How do you grip a protein surface where greasy patches sit among charged side chains and loops offer backbone groups for hydrogen bonding? That is the problem at this site on a Nitrososphaerota protein containing a cobalamin-independent methionine synthase MetE C-terminal/archaeal domain.

Target: MTSFHPLLVGIHPRSEKLIKTFRAYSRKKISLHELNETLEKESKEIIKLQLDLNYRYVIDGMLRWHDLLRPLAEKLDGVEIDGLSRWFDNNLFYKKPVIMGEVKRSDHILREYIYLDDIPGGRFKLILPDPFTFTLLSEIKGRKFDDVLFEVSKAMNEEIKEIEVRIGLGQIQLSAPSLVWRKLDGDSLEMAKDAIDECIKGILAEKMIHLPFGNALNSFPQILDTRVDVIGFDMTSTKLKELGEYRIDRGVGLGFVDGRNSLIEDVDLVKRKIETYLEANEPEMIYITPSCDLEYLPRNVADEKVKLLKRIVDELEEAE

Starting minibinder, 64 residues: DVEEFAAQFSDDQIEELKESVTAILNDPGLSKIRVFSFGFGGLYLDSDEEAISWAKELLEYISQ

In silico complex, binder last:
């Protein structure tokens, strides 16, 4: 019997109030404490929304994350930041990591970026870029790509283990848009698979890879050989019929709720698409997800899509 | 200000920047303060009017 769960898969949008609060802080009109109070208040609201809707795994909203790569780029030894690059074909930019030397974890990375106070033990969901995406989107100076890739993987593994031991971790997601944004050659995809496996080695939490912004089949069959427990799909970029031709022997995330379109989806239409997937596959678990991060949307629309994911789950469970 | 922001992009990236800013300005469903403040690497603008004004100034500068 397939179980259904709502799940968020990325950075949640800051409210206009929080954006103005950041501006006031940068202009030195308010203290760091005042900024942190607003960040904590909004993080609590996002956490409460998910908890009230009975989300199994809960993100903190990632409101301290200026982009997905930023905490790693700011905290890893051997990495600096220089310039801006477009985040795939999105109208968002990230600060480019520049690899200057050996990449190492010498201290905590994510402590200052995570808000946990209201998340029950064992239910926290952590989201990171996959190590191949981080490395590919970095400028590497005088080093071999392969060497940097596995240094990044090892450093990320160390940080994930620390978080798991210190605070309890329910799920770790690696976001891997570069594996599906375009077709990689077989050697590159095999290297990415190996780096992902090294990154999650020895982690006890449920391990998810998320494939936004592209056709998930670009990563097939190699992604099926990773040691993840769940594979999440951007169903705005992956055709349901083509995906259904593969047997996937683990949990899946079905991203039919568009994270880049303000239109609120029709529950019955999404439900029928999921039922069509079930005609071809019988996984033990399906996550009902957005296609990608909700950060592209106005905060009120994103919050409505959080509620929509739960409504879709409820409709699927009532039909059983 | 726009000059310092634009300096973060290579000549090859300037066309991507133009396309992105133009698309945002032309999308009525987007909050301009949110998108330009968050999505452009930490630009902290006070209002949609300020964000629109900044974006138009940027387009004018990079289109010369």
């Amino acid at each position: 019997m397939t179980s259904f769960h709502p799940l968020l898969v990325g950075i949640h949008p800051r409210s206009e109030k929080l954006i103005k609060t950041f501006r006031a802080y940068s202009r030195k009109k308010i203290s760091l404490h005042e900024l942190n109070e607003t960040l904590e208040k909004e993080s609590k609201e996002i956490i409460k929304l998910q908890l009230d809707l009975n989300y199994r795994y809960v993100i903190d909203g990632m409101l301290r994350w200026h982009d997905l790569l930023r905490p790693l780029a700011e905290k890893l030894d051997g990495v600096e930041i220089d310039g801006l690059s477009r985040w795939f074909d999105n109208n968002l930019f990230y600060k480019k990591p520049v690899i200057m030397g050996e990449v190492k974890r010498s201290d905590h990375i994510l402590r200052e970026y995570i808000y946990l106070d209201d998340i029950p033990g064992g239910r926290f969901k952590l989201i990171l870029p996959d190590p191949f995406t981080f490395t590919l989107l970095s400028e590497i100076k005088g080093r071999k790509f392969d060497d940097v890739l596995f240094e990044v993987s090892k450093a990320m593994n160390e940080e994930i283990k620390e978080i798991e031991v210190r605070i309890g971790l329910g799920q770790i997601q690696l976001s891997a848009p570069s594996l599906v944004w375009r077709k990689l050659d077989g050697d590159s995809l095999e290297m990415a698979k190996d780096a992902i496996d090294e990154c999650i080695k020895g982690i006890l939490a449920e391990k998810m890879i998320h494939l936004p912004f592209g056709n998930a089949l670009n990563s097939f069959p190699q992604i099926l050989d990773t040691r993840v427990d769940v594979i999440g799909f951007d169903m705005t970029s992956t055709k349901l019929k083509e995906l259904g031709e593969y047997r996937i022997d683990r949990g899946v995330g079905l991203g039919f709720v568009d994270g880049r379109n303000s239109l609120i989806e029709d529950v019955d239409l999404v439900k029928r698409k999921i039922e069509t997937y079930l005609e071809a596959n019988e996984p033990e678990m399906i996550y009902i997800t957005p296609s990608c991060d909700l950060e592209y949307l106005p905060r009120n629309v994103a919050d409505e899509k959080v509620k929509l994911l739960k409504r879709i789950v409820d409709e699927l469970e009532e039909a059983e | 200000d726009v000059e310092e922001f634009a300096a973060q992009f290579s000549d090859d990236q300037i066309e991507e920047l133009k396309e992105s800013v133009t698309a945002i300005l032309n999308d009525p469903g987007l909050s301009k303060i949110r998108v330009f403040s968050f999505g452009f690497g930490g630009l902290y603008l006070d209002s949609d009017e300020e964000a629109i004004s900044w974006a138009k100034e940027l387009l004018e500068y990079i289109s010369q």

Every structure and outcome here is computed, and none has been confirmed by experiment. Each design mutates the best binder so far, called the reference, and is compared with it.

Q: Up, down or flat: where does F9Y+F40L send predicted binding?

A: Down. In the starting binder, loop residues F9 and F40 both lean on target F93, and F9 also meets target L84. The mutations add a hydroxyl to one ring and replace the other with an aliphatic chain. Either might disturb this hydrophobic cluster, but the variant cannot be placed reliably on the target. Both are dropped.

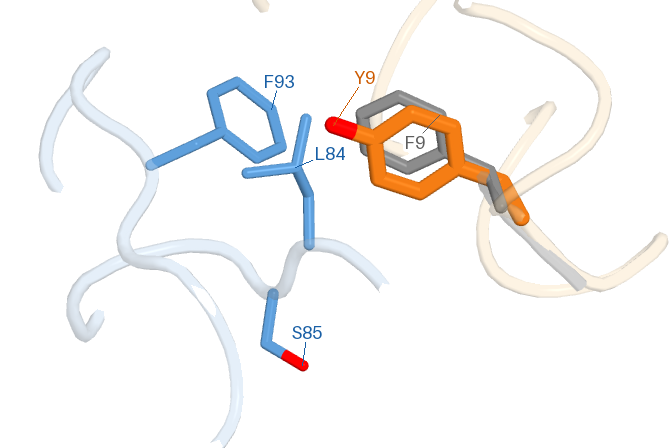
F9Y laid onto the earlier pose, with the old side chain gray, the new one orange, and target L84, S85 and F93 blue. Here and below, any dashes link polar atoms that lie close in one sampled model; only those that persist from model to model count as bonds in the text.

Q: How does F40M+Y44E stack up against the reference?

A: Behind it, in the prediction. Binder F40 gives up the ring that meets target F93, and loop residue Y44 loses the one lying against target F22 and R23. Lost aromatic packing is a plausible cause, though the new binding mode is uncertain and neither mutation can be singled out. The starting binder stays.

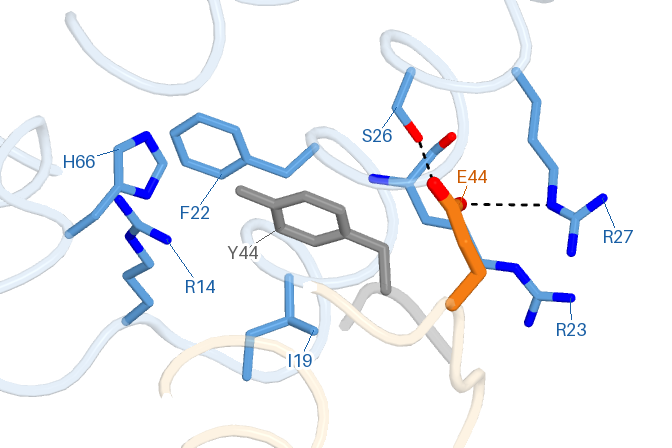
Y44E with target R14, I19, F22, R23, S26, R27 and H66.

Q: With R34Q, is modelled binding tightened or loosened?

A: Tightened, and by a lot. In helix 3, the arginine lies against target I19, Y296 and L297 and hydrogen-bonds to the backbone of E295 through L297. Glutamine instead rests on target P13 and bonds to the backbone of target R14.

Binder S31 gains a backbone hydrogen bond with target Y296, and binder E16 reaches target R86, while binder Q8 and Q13 lose contacts with target L84 and S85. A shorter, neutral side chain may let the binder seat better. This becomes the reference.

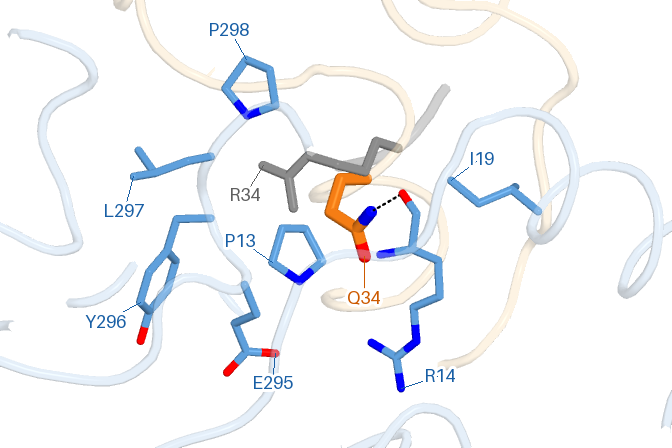
R34Q with target P13, R14, I19 and E295 through P298.

Q: Is the I33Q version expected to bind better than the reference?

A: Yes, it is. This helix 3 position touches target E16 and I19 both before and after. Elsewhere, binder S31 picks up target L297, binder L30 leaves target Y296, and binder D48 no longer sits near the like charge of target E16. An amide may suit this partly charged spot, and reduced repulsion could help. I33Q is carried forward.

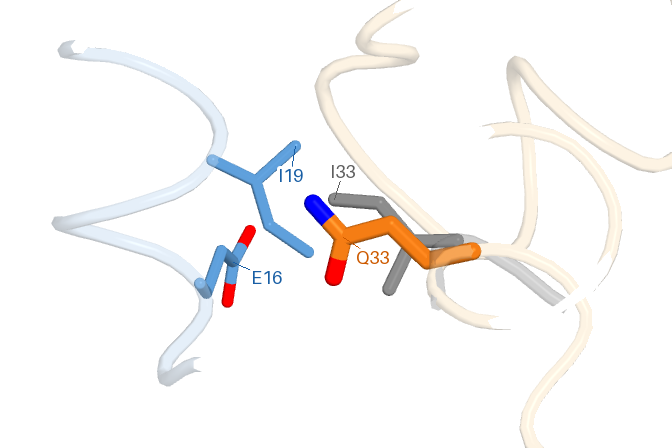
I33Q with target E16 and I19.

Q: Does V35I+Y44F move computed binding up or down, or leave it flat?

A: Flat. Position 35, in helix 3, keeps target Y296 but loses L92. Binder F44 cannot make tyrosine's hydrogen bond to target H66, yet still lies against target F22, R23, S26 and H66. Unless the mutations offset each other, the hydroxyl seems dispensable. Neither is kept.

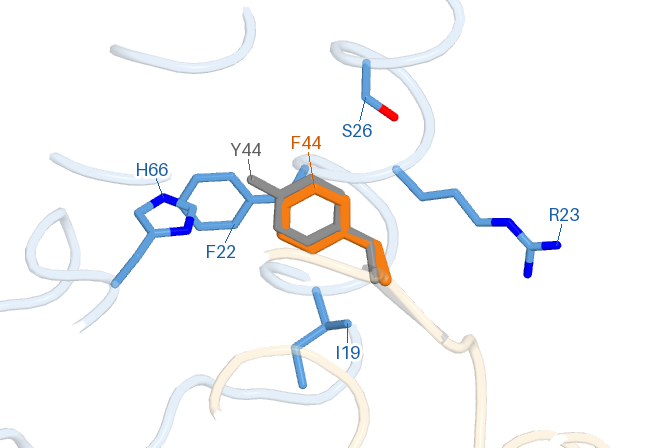
Y44F with target I19, F22, R23, S26 and H66.

Q: How does L43V compare with the reference on predicted binding?

A: Roughly level. Neither side chain at this loop position makes lasting contact with the target, which probably explains the tie. Binder Q8 regains its packing against target L84 without evident benefit, and the reference stands.

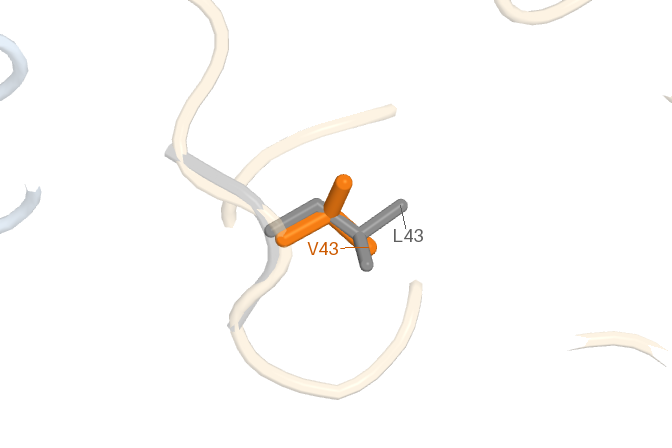
L43V, with no target residue near enough to draw.

Q: Does Q33I+K56E tighten or loosen the modelled grip?

A: Loosens it, by the look of it. The restored isoleucine still touches target E16 and I19, while position 56, in helix 4, has no stable target contact in either form. Binder D48 is again close to target E16, binder G29 loses a hydrogen bond to target S262, and binder D46 leaves target K20. This fits the earlier preference for glutamine, though K56E may contribute. Both are discarded.

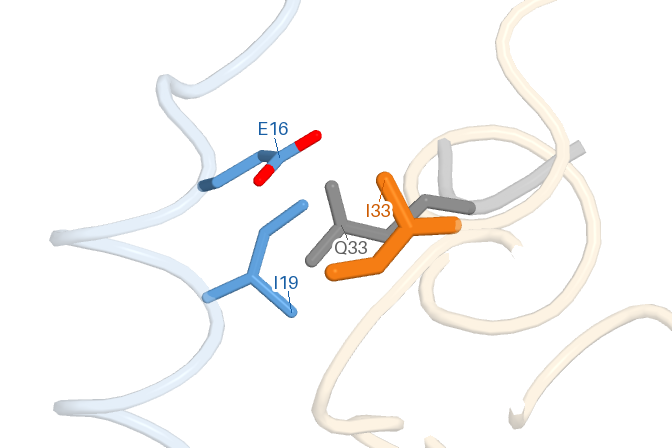
Q33I with target E16 and I19.

Q: Does P28D+D48E make a better predicted binder than the reference?

A: Yes. Neither loop position 28 nor helix 4 position 48 holds a steady target contact, before or after. However, binder G29 gains a backbone-to-backbone hydrogen bond with target S262 and binder L30 settles against target R260, while binder Q34 stops packing against target R14. Removing proline may free the loop to fit, but the mutations are not tested separately. Both enter the reference.

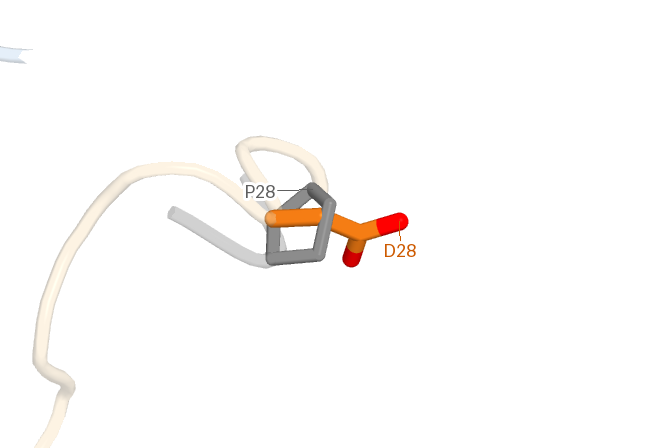
P28D, with no target residue close enough to show.

Q: Up, down or flat: what does F5L do to expected binding?

A: Flat. Binder F5, in helix 1, rests against target L84, which the smaller leucine only grazes. That contact apparently contributes little. The reference keeps F5.

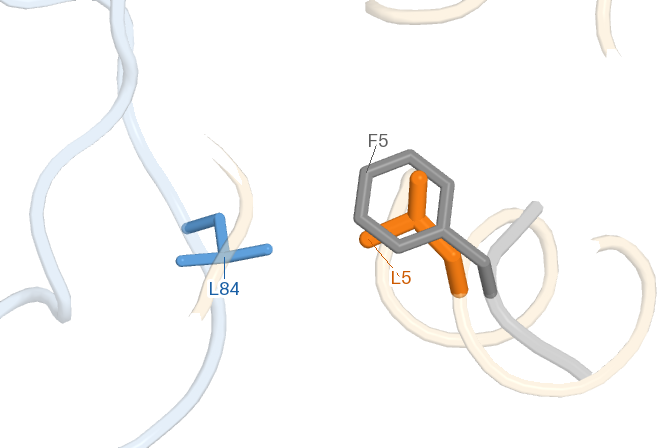
F5L with target L84.

Q: Where does F38T stand against the reference on computed binding?

A: Far behind. From helix 3, the phenylalanine ring nestles among target R14, I19, F22 and H66, whereas threonine merely brushes R14 and H66. Binder G29, L30 and S31 also lose interactions with target S262, R260 and Y296, respectively. A small polar residue probably leaves this pocket underfilled and unsettles the nearby loop. F38 stays.

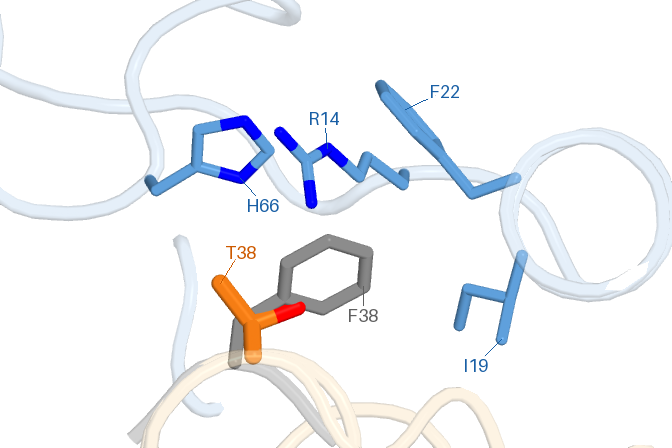
F38T with target R14, I19, F22 and H66.

Q: With F40A+L45G, is predicted binding tighter or looser?

A: Much looser. Alanine removes the binder ring that meets target F93, and glycine removes a loop side chain that only skims target I19 and R23. No trustworthy pose emerges, so the new contacts are unknown. Lost packing and a floppier loop are both possible causes. Neither mutation is kept.

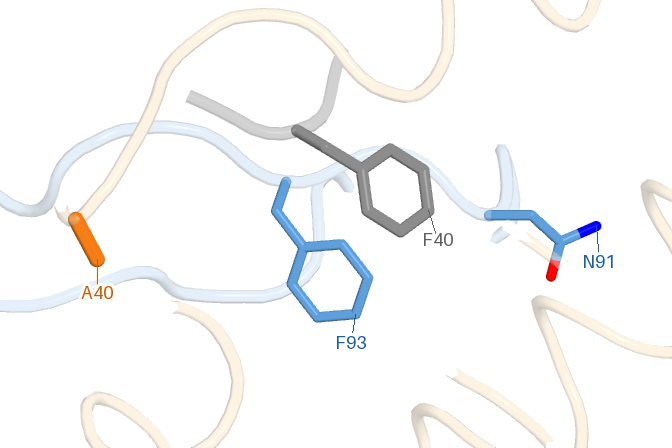
F40A laid onto the earlier pose, with target N91 and F93.

Q: Should we expect F5L+F38I to bind better than the reference?

A: No, it is predicted to be far poorer. Binder L5 has no stable hold on target L84. Binder I38 loses target I19 and F22 and only grazes R14, H66 and E295, while binder Y44 loses its hydrogen bond to target H66. Since F5L alone makes little difference, F38I is the likely cause: hydrophobicity seems insufficient without the ring's reach and flat shape. The reference is unchanged.

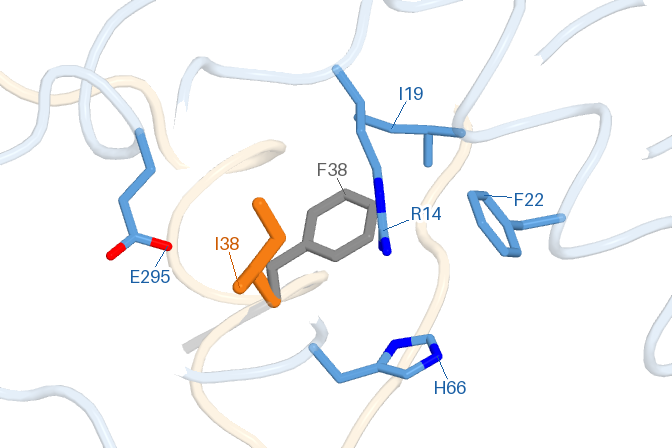
F38I with target R14, I19, F22, H66 and E295.

Q: Is modelled binding up, down or flat with S31E+Q34N?

A: Down. Loop position 31 keeps target P298 but loses L297 and the backbone bond with Y296. Binder N34, one methylene shorter than glutamine, touches target I19 instead of P13 and the R14 backbone. Binder G29 also loses its backbone pairing with target S262, and binder L30 leaves target R260. Either mutation could spoil the fit, and both are dropped.

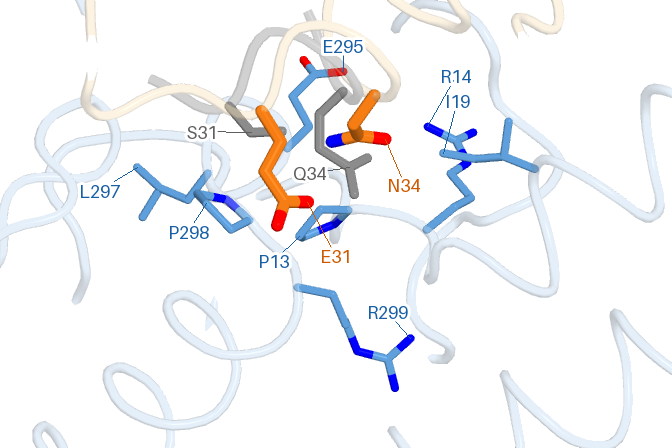
S31E and Q34N with target P13, R14, I19, E295, L297, P298 and R299.

Q: How does Q8K+D46N measure up to the reference on predicted binding?

A: About level. Position 8, in helix 1, gives up only a faint touch on target L84. Loop position 46 loses its salt bridge to target R23 but still lies against K20 and R23, suggesting that its charge matters little. Neither mutation is adopted.

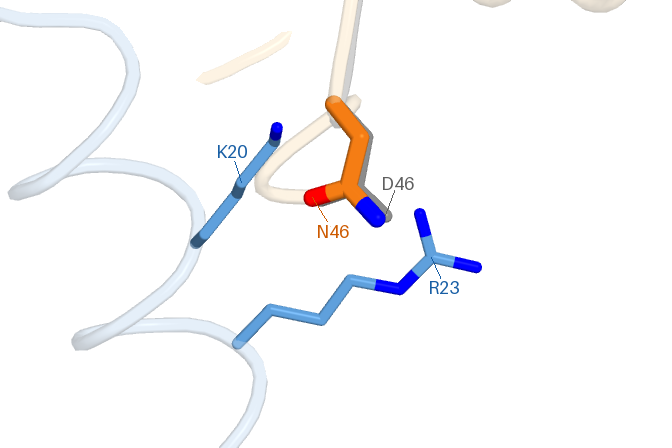
D46N with target K20 and R23.

The best design overall is P28D+I33Q+R34Q+D48E, with a confidently modelled interface and far better predicted binding than the start.

Final sequence: DVEEFAAQFSDDQIEELKESVTAILNDDGLSKQQVFSFGFGGLYLDSEEEAISWAKELLEYISQ

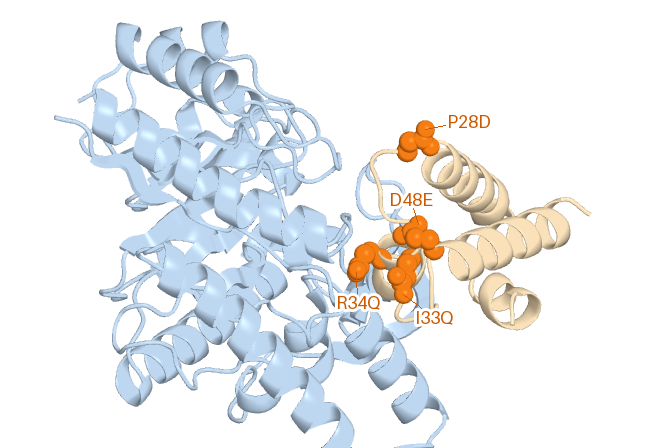
The final complex, with the target pale blue, the binder pale orange and the mutated side chains as orange spheres.

So what does this target want? The predictions favor phenylalanine at binder position 38, filling the pocket of target R14, I19, F22 and H66. They favor glutamine at 34, reaching the target R14 backbone, and at 33, beside target E16 and I19. They also favor a binder loop at 29 to 31 that pairs its backbone with target S262 and Y296, as it does with P28D+D48E present.

On less direct evidence from paired mutations, they favor keeping binder F9 and F40 against target F93, and an aromatic ring at 44 against target F22 and R23. The substitutions tried at binder positions 5, 8, 35, 43 and 46 appear to change little. The choices to avoid, by these predictions, are threonine or isoleucine at 38, arginine at 34, isoleucine at 33, and the combination S31E+Q34N.